# Mutating a nanobody against a bacterial glutathione S-transferase N-terminal domain-containing protein

The target is a glutathione S-transferase N-terminal domain-containing protein from bacteria.

Target sequence: MIELFGTASCPYTRDAREWLELRGVEFVEHDVEEDAAARETWRAHAGAARIVPVVVENGRVTRLGWQGRGCAIGD

Starting nanobody (numbered sequentially, not by an antibody scheme): QVQLQESGGGLVQAGGSLRLSCAVSGITISTADMYWYRQAPGKQRELVAIIHDSGTLIYADSAKGRFTISRDNTKNTVYLQMDNLKPEDTAVYYCNARRKLRAYWGQGTQVTVSS

Co-folded model of the target and the binder:
Amino acid sequence: MIELFGTASCPYTRDAREWLELRGVEFVEHDVEEDAAARETWRAHAGAARIVPVVVENGRVTRLGWQGRGCAIGD
Amino acid sequence: QVQLQESGGGLVQAGGSLRLSCAVSGITISTADMYWYRQAPGKQRELVAIIHDSGTLIYADSAKGRFTISRDNTKNTVYLQMDNLKPEDTAVYYCNARRKLRAYWGQGTQVTVSS
């Protein structure tokens, strides 16, 4: 199970999604601004970074941000 | 209402070319990311080509060097030029627009490449 945590307006989230799709990878995408449960899960994975995108594979973070960049999630 | 309508598919010999069109109404394509996908029988839908709202172009490895995505903002239309076609390119081709979290799909156009 591969999960992508991101937001609608984040270009780095778009880049990560496209990267997964161009590789033919199946995944579930979560919008952390619109889904409170997904935000809680993302918060646990992102830790102090508090950015999107975050890619999680079988419960393990494999990518934090995109090419060293990300969108900060505010409150 | 947002509508995407693909056209230009058909039967073509291997080595031939086709140009697909995706006519869009209800949104302005220059404000959206535009995608071409394809799906062969019994296979999962795969991403082929991308043109971002910025004009950035991205291609799947299977399309590089043979396919060209483009757009005409005055006609609100996206194109896929497919050259040097191969039997493995046989699929239904779909146009997709993404704006924010909303994705809009066309009904698809059949491309059949005979050997």

All structures and binding effects here come from computation, not from experiment.

## CDR3 and the residues facing target Arg14 and Glu18

The first variant, Arg98Tyr + Leu101His, is predicted to bind far worse than the starting nanobody. Originally, both CDR3 residues touch the target: Arg98 lies against target Arg17 despite their shared charge, and Leu101 rests on target Ala8 and Glu34. The variant has no reliable binding pose, so the loss cannot be assigned to either ring.

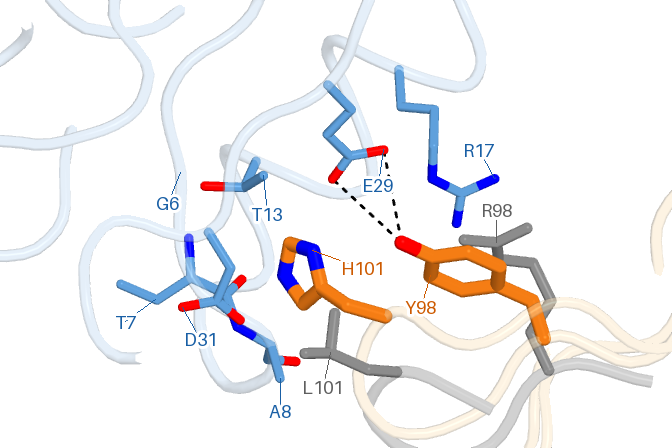
Arg98Tyr + Leu101His near target Ala8, Arg17 and Asp31, with old side chains in gray, new ones in orange and target residues in blue. Each close-up shows one of several predicted models, with close polar atoms joined by dashes; the text goes by what most predictions agree on, which may be fewer bonds.

With Asp33Arg + Asp53Glu, predicted affinity falls sharply. Asp33 in CDR1 forms a salt bridge with target Arg14, though it also sits near the like-charged target Glu18, while Asp53 in CDR2 only grazes Arg14. No dependable pose emerges. Turning the salt bridge into a pair of positive charges is the likelier cause, but neither mutation is tested alone.

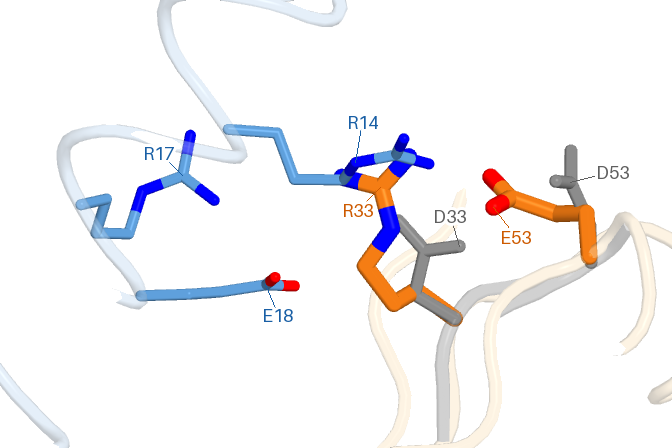
Asp33Arg + Asp53Glu, overlaid on the earlier design's pose, with target Arg14, Arg17 and Glu18.

Tyr35Asp + Arg98Lys is predicted to weaken binding greatly. Tyr35 in CDR1 both presses against target Glu18 and hydrogen bonds to it. Aspartate removes the ring and would bring a negative charge toward that carboxylate, while lysine keeps the charge at 98 but loses the flat guanidinium group. The complex is too uncertain to show new contacts.

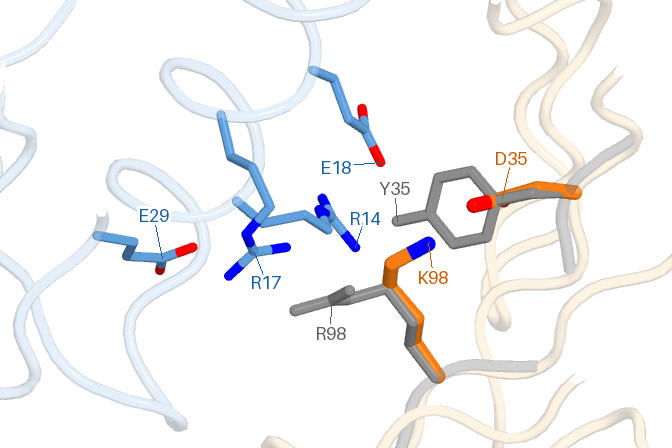
Tyr35Asp + Arg98Lys, overlaid on the earlier design's pose, with target Arg14, Arg17 and Glu18.

For Tyr35Arg + Arg98Ser, predicted binding is heavily reduced. On paper, Arg35 could pair with target Glu18, and Ser98 removes a like charge beside target Arg17. However, the tyrosine ring and most of the side chain at 98 are gone, and the nanobody has no credible placement on the target.

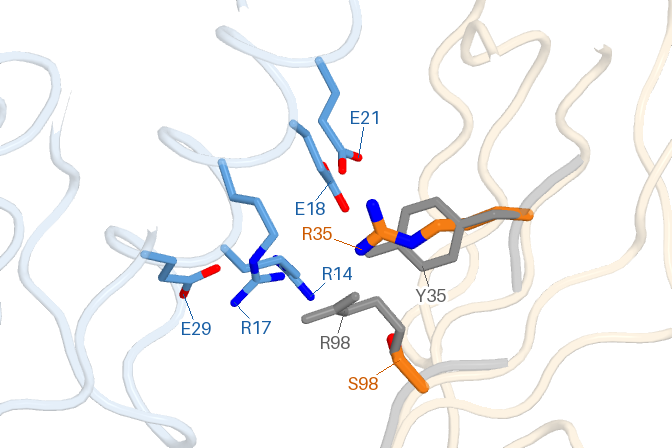
Tyr35Arg + Arg98Ser, overlaid on the earlier design's pose, with target Arg17, Glu18 and Glu21.

Tyr35Phe alone makes predicted affinity fall steeply. Phenylalanine keeps the ring and lacks only the hydroxyl, yet the pose is no longer reliable. This suggests that the hydrogen bond to target Glu18 is central, and that a purely hydrophobic ring is a poor neighbor for this carboxylate.

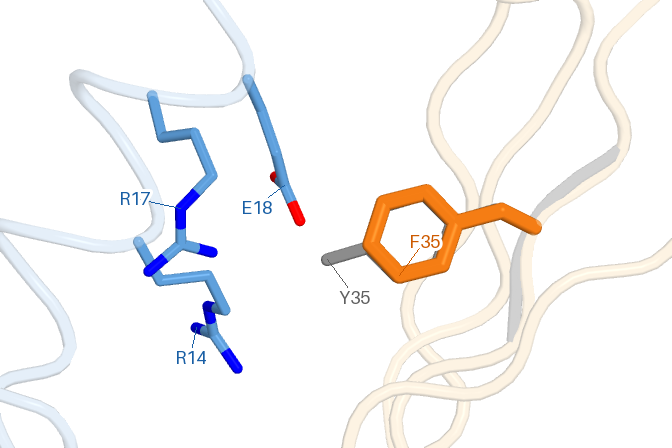
Tyr35Phe, overlaid on the earlier design's pose, with target Arg14, Arg17 and Glu18.

Leu101Tyr is predicted to bind better than the starting nanobody. Leucine contacts target Ala8 and Glu34, whereas tyrosine keeps Ala8 and trades Glu34 for Thr7 and Asp31. A broad ring with a polar tip plausibly suits this partly acidic patch better than an aliphatic side chain does. This becomes the best design so far, and the next variants build on it.

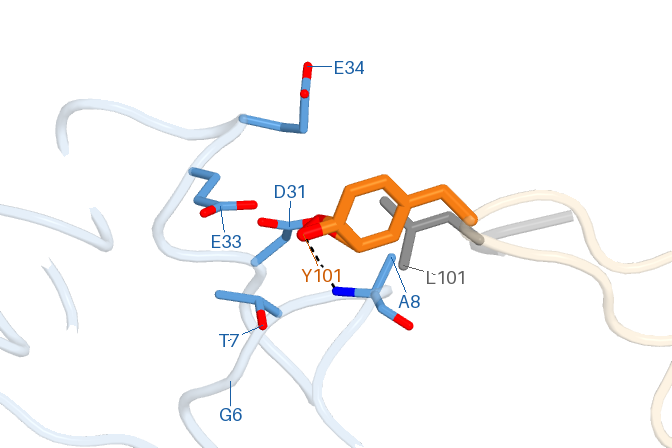
Leu101Tyr with target Thr7, Ala8, Asp31 and Glu34.

On this background, Tyr35Arg is predicted to bind much worse. The tyrosine's packing and hydrogen bond with target Glu18 give way to a complex with no trustworthy pose, so an opposite charge is not enough here. A flexible arginine may fail to reproduce the ring's geometry, and target Arg14 and Arg17 nearby could repel it.

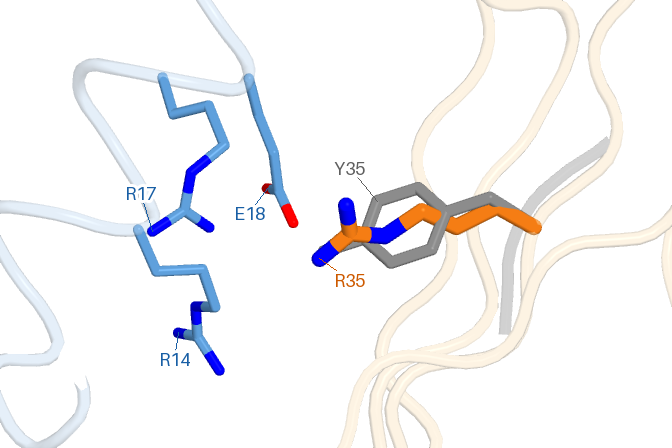
Tyr35Arg, overlaid on the earlier design's pose, with target Arg14, Arg17 and Glu18.

Predicted affinity falls with Arg98Leu. Leucine removes the like-charge pairing with target Arg17 but hardly reaches that residue, and a new contact between the nanobody's Tyr101 and target Ser9 does not compensate. Arginines can stack against each other, so the packing of Arg98 may be worth more than its repulsion costs.

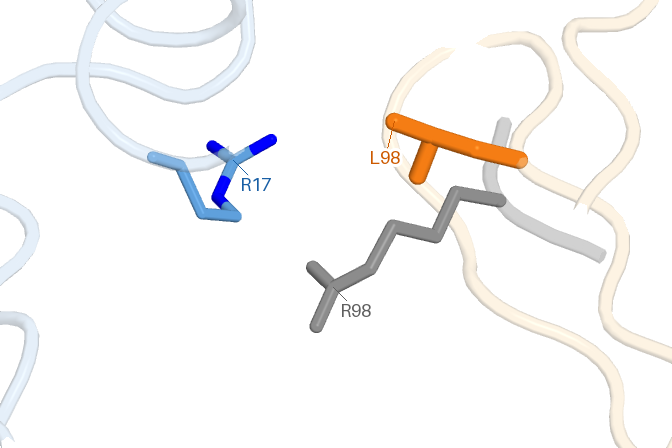
Arg98Leu with target Arg17.

## CDR2 and the neighboring loops

Tyr35Phe + Tyr59Gly leaves predicted binding far below that of the best design so far. Tyr59 in CDR2 only brushes target Leu22, while Tyr35 again loses the hydroxyl that can bond to target Glu18. No reliable pose is found. Since Tyr35Phe alone had a similar effect on the starting nanobody, this says little about glycine at 59.

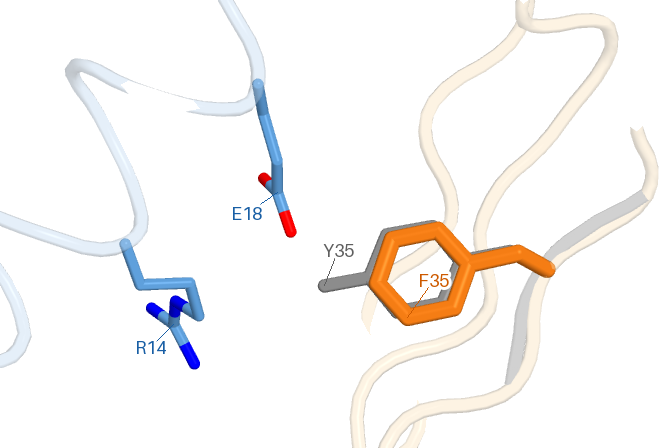
Tyr35Phe, overlaid on the earlier design's pose, with target Arg14 and Glu18.

With Tyr59Ile + Tyr101Trp, predicted binding is essentially unchanged. Ile59 loses the faint contact with target Leu22, and Trp101 only skims target Ala8, where tyrosine lay against Thr7, Ala8 and Asp31. The contacts do not explain why these losses cost so little. The best design so far keeps both tyrosines.

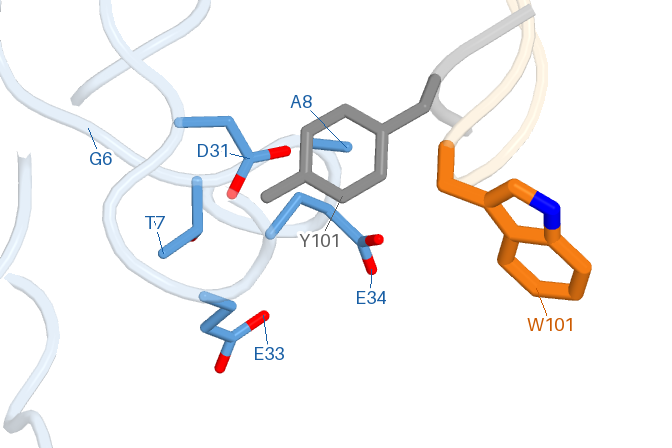
Tyr101Trp with target Thr7, Ala8 and Asp31.

Ile50Arg + Lys100Val is predicted to weaken binding severely. Ile50 in CDR2 sits against target Glu18, and Lys100 in CDR3 has just a glancing contact with target Ala8. The variant has no dependable pose. A long, charged arginine may crowd the space around Glu18, although the valine could also contribute.

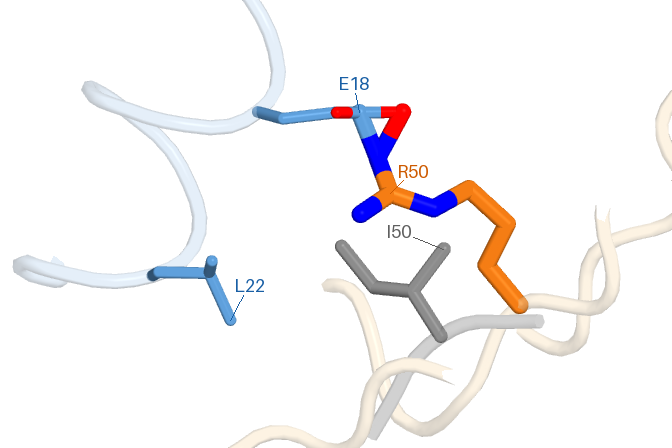
Ile50Arg with target Glu18 and Leu22.

Ile50Lys + His52Asn is also predicted to bind far worse. His52 in CDR2 rests against target Arg14 and Glu18 and hydrogen bonds to Glu18, so this variant replaces both that residue and the adjacent isoleucine packing. Asparagine can hydrogen bond but is shorter and has no ring, and lysine is charged and flexible. With no reliable pose, their effects cannot be separated.

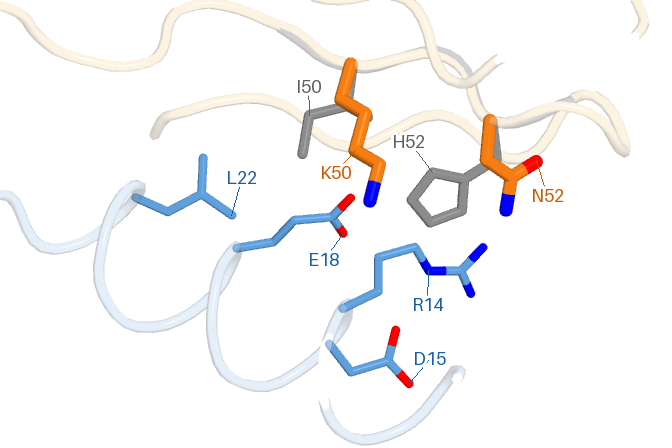
Ile50Lys + His52Asn, overlaid on the earlier design's pose, with target Arg14, Glu18 and Leu22.

## The surface around target Arg17 and Glu18

Arg98Asp brings a large fall in predicted affinity. Reversing the charge might seem to offer a salt bridge with target Arg17, but the original packing is gone and no credible pose replaces it. Together with the leucine result, this suggests that reach and shape matter more at 98 than charge complementarity does.

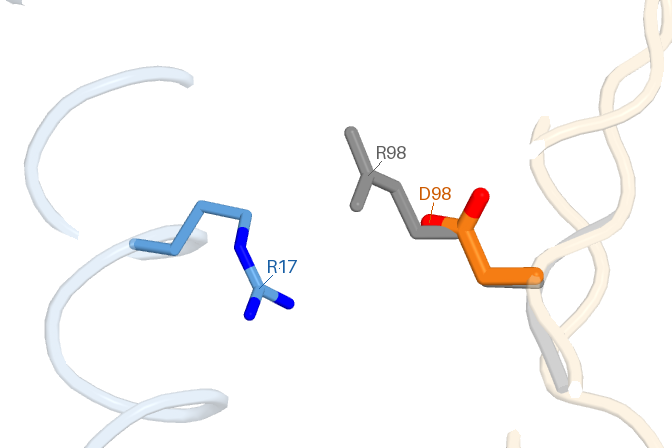
Arg98Asp, overlaid on the earlier design's pose, with target Arg17.

Predicted binding is greatly reduced for Ile58Phe + Arg98Gln. Ile58 in CDR2 lightly touches target Glu18 and Leu22, and phenylalanine adds bulk there. Glutamine is neutral and shorter than the arginine that lay along target Arg17. The pose is unreliable and either mutation could be responsible, though the result fits the other replacements at 98.

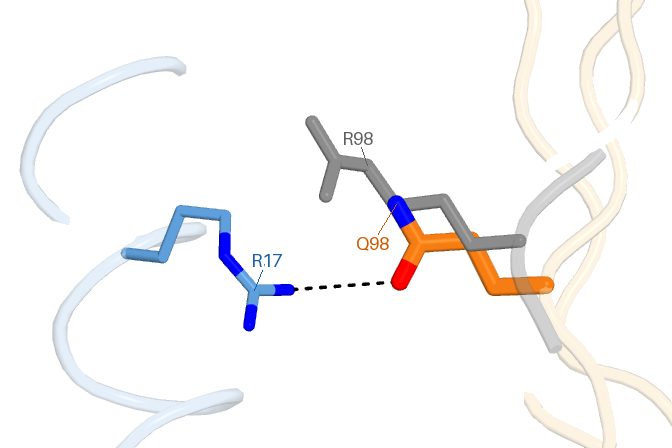
Arg98Gln with target Arg17.

Tyr35His is predicted to bind much worse than the best design so far. His35 keeps no steady contact with the target, so both the packing and the hydrogen bond to target Glu18 disappear. The nanobody's Ile58 settles against target Leu22 without making up the difference. Histidine is aromatic and can donate a hydrogen bond, but it is probably too short here.

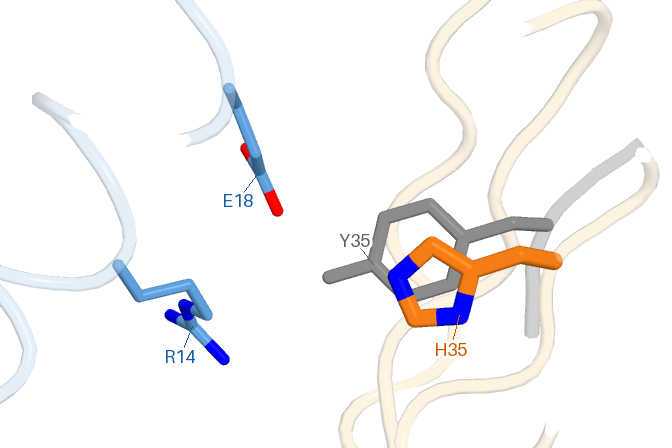
Tyr35His with target Arg14 and Glu18.

## Position 53 and the patch beside target Ala8

Asp53Gly + Tyr101Arg is predicted to strengthen binding over the best design so far. Position 53 has no steady target contact before or after the change. Arg101 gives up the tyrosine's packing on target Thr7, keeps Ala8, and forms salt bridges with target Asp31, Glu33 and Glu34. A long, positive side chain suits this acidic cluster and probably accounts for the gain, although an indirect effect of the glycine cannot be excluded. Both mutations are kept.

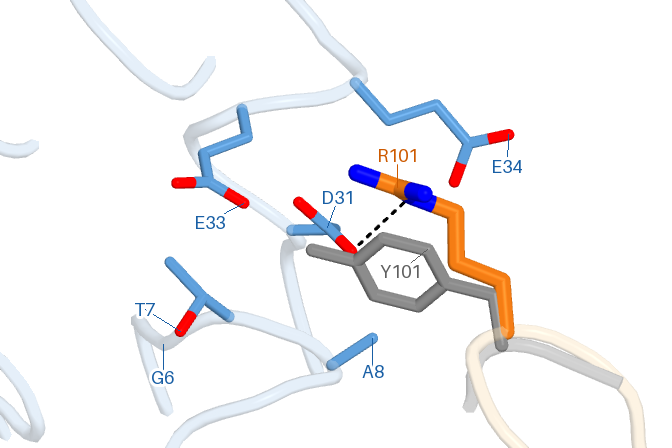
Tyr101Arg with target Ala8, Asp31, Glu33 and Glu34.

## What this target wants from a binder

The best design overall is the starting nanobody with Asp53Gly + Leu101Arg. It is predicted to bind far better than the start, with moderate confidence in the modelled interface.

Final nanobody: QVQLQESGGGLVQAGGSLRLSCAVSGITISTADMYWYRQAPGKQRELVAIIHGSGTLIYADSAKGRFTISRDNTKNTVYLQMDNLKPEDTAVYYCNARRKRRAYWGQGTQVTVSS

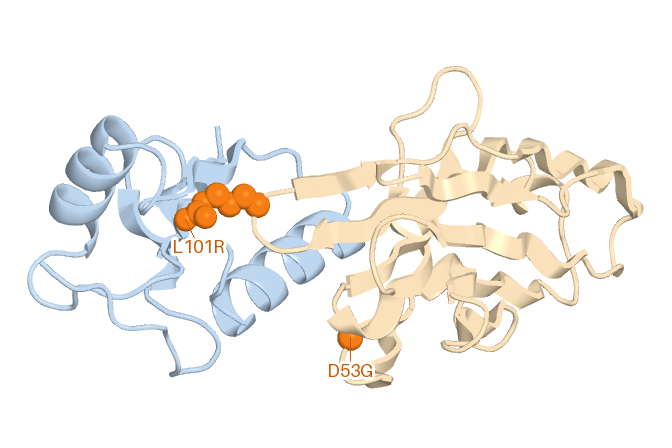
The final complex, with the target in pale blue, the nanobody in pale orange and the side chains that differ from the start as orange spheres.

The predictions favor keeping the nanobody's arrangement around the target helix that carries Arg14, Arg17 and Glu18. Position 35 needs tyrosine, apparently for both its reach and its hydroxyl, since phenylalanine, histidine and arginine each sharply lower predicted affinity on their own. Position 98 favors arginine against target Arg17, despite the like charge.

Asp33 supplies an acid for target Arg14, Ile50 supplies hydrophobic packing on Glu18, and His52 adds a hydrogen-bonding ring. These were only changed in pairs, so the case for each is less direct. In the framework, Tyr37 hydrogen bonds to target Glu21, Gln44 hydrogen bonds to target Glu26, and Leu47 lies against target Glu21 and Leu22. None of these framework positions was varied.

The clearest room for improvement is at position 101, where the predictions favor a long, positive side chain that can rest on target Ala8 and reach Asp31, Glu33 and Glu34. They argue against applying the same charge matching along the helix, where every attempt to swap a packed residue for a complementary charge comes with much weaker predicted binding.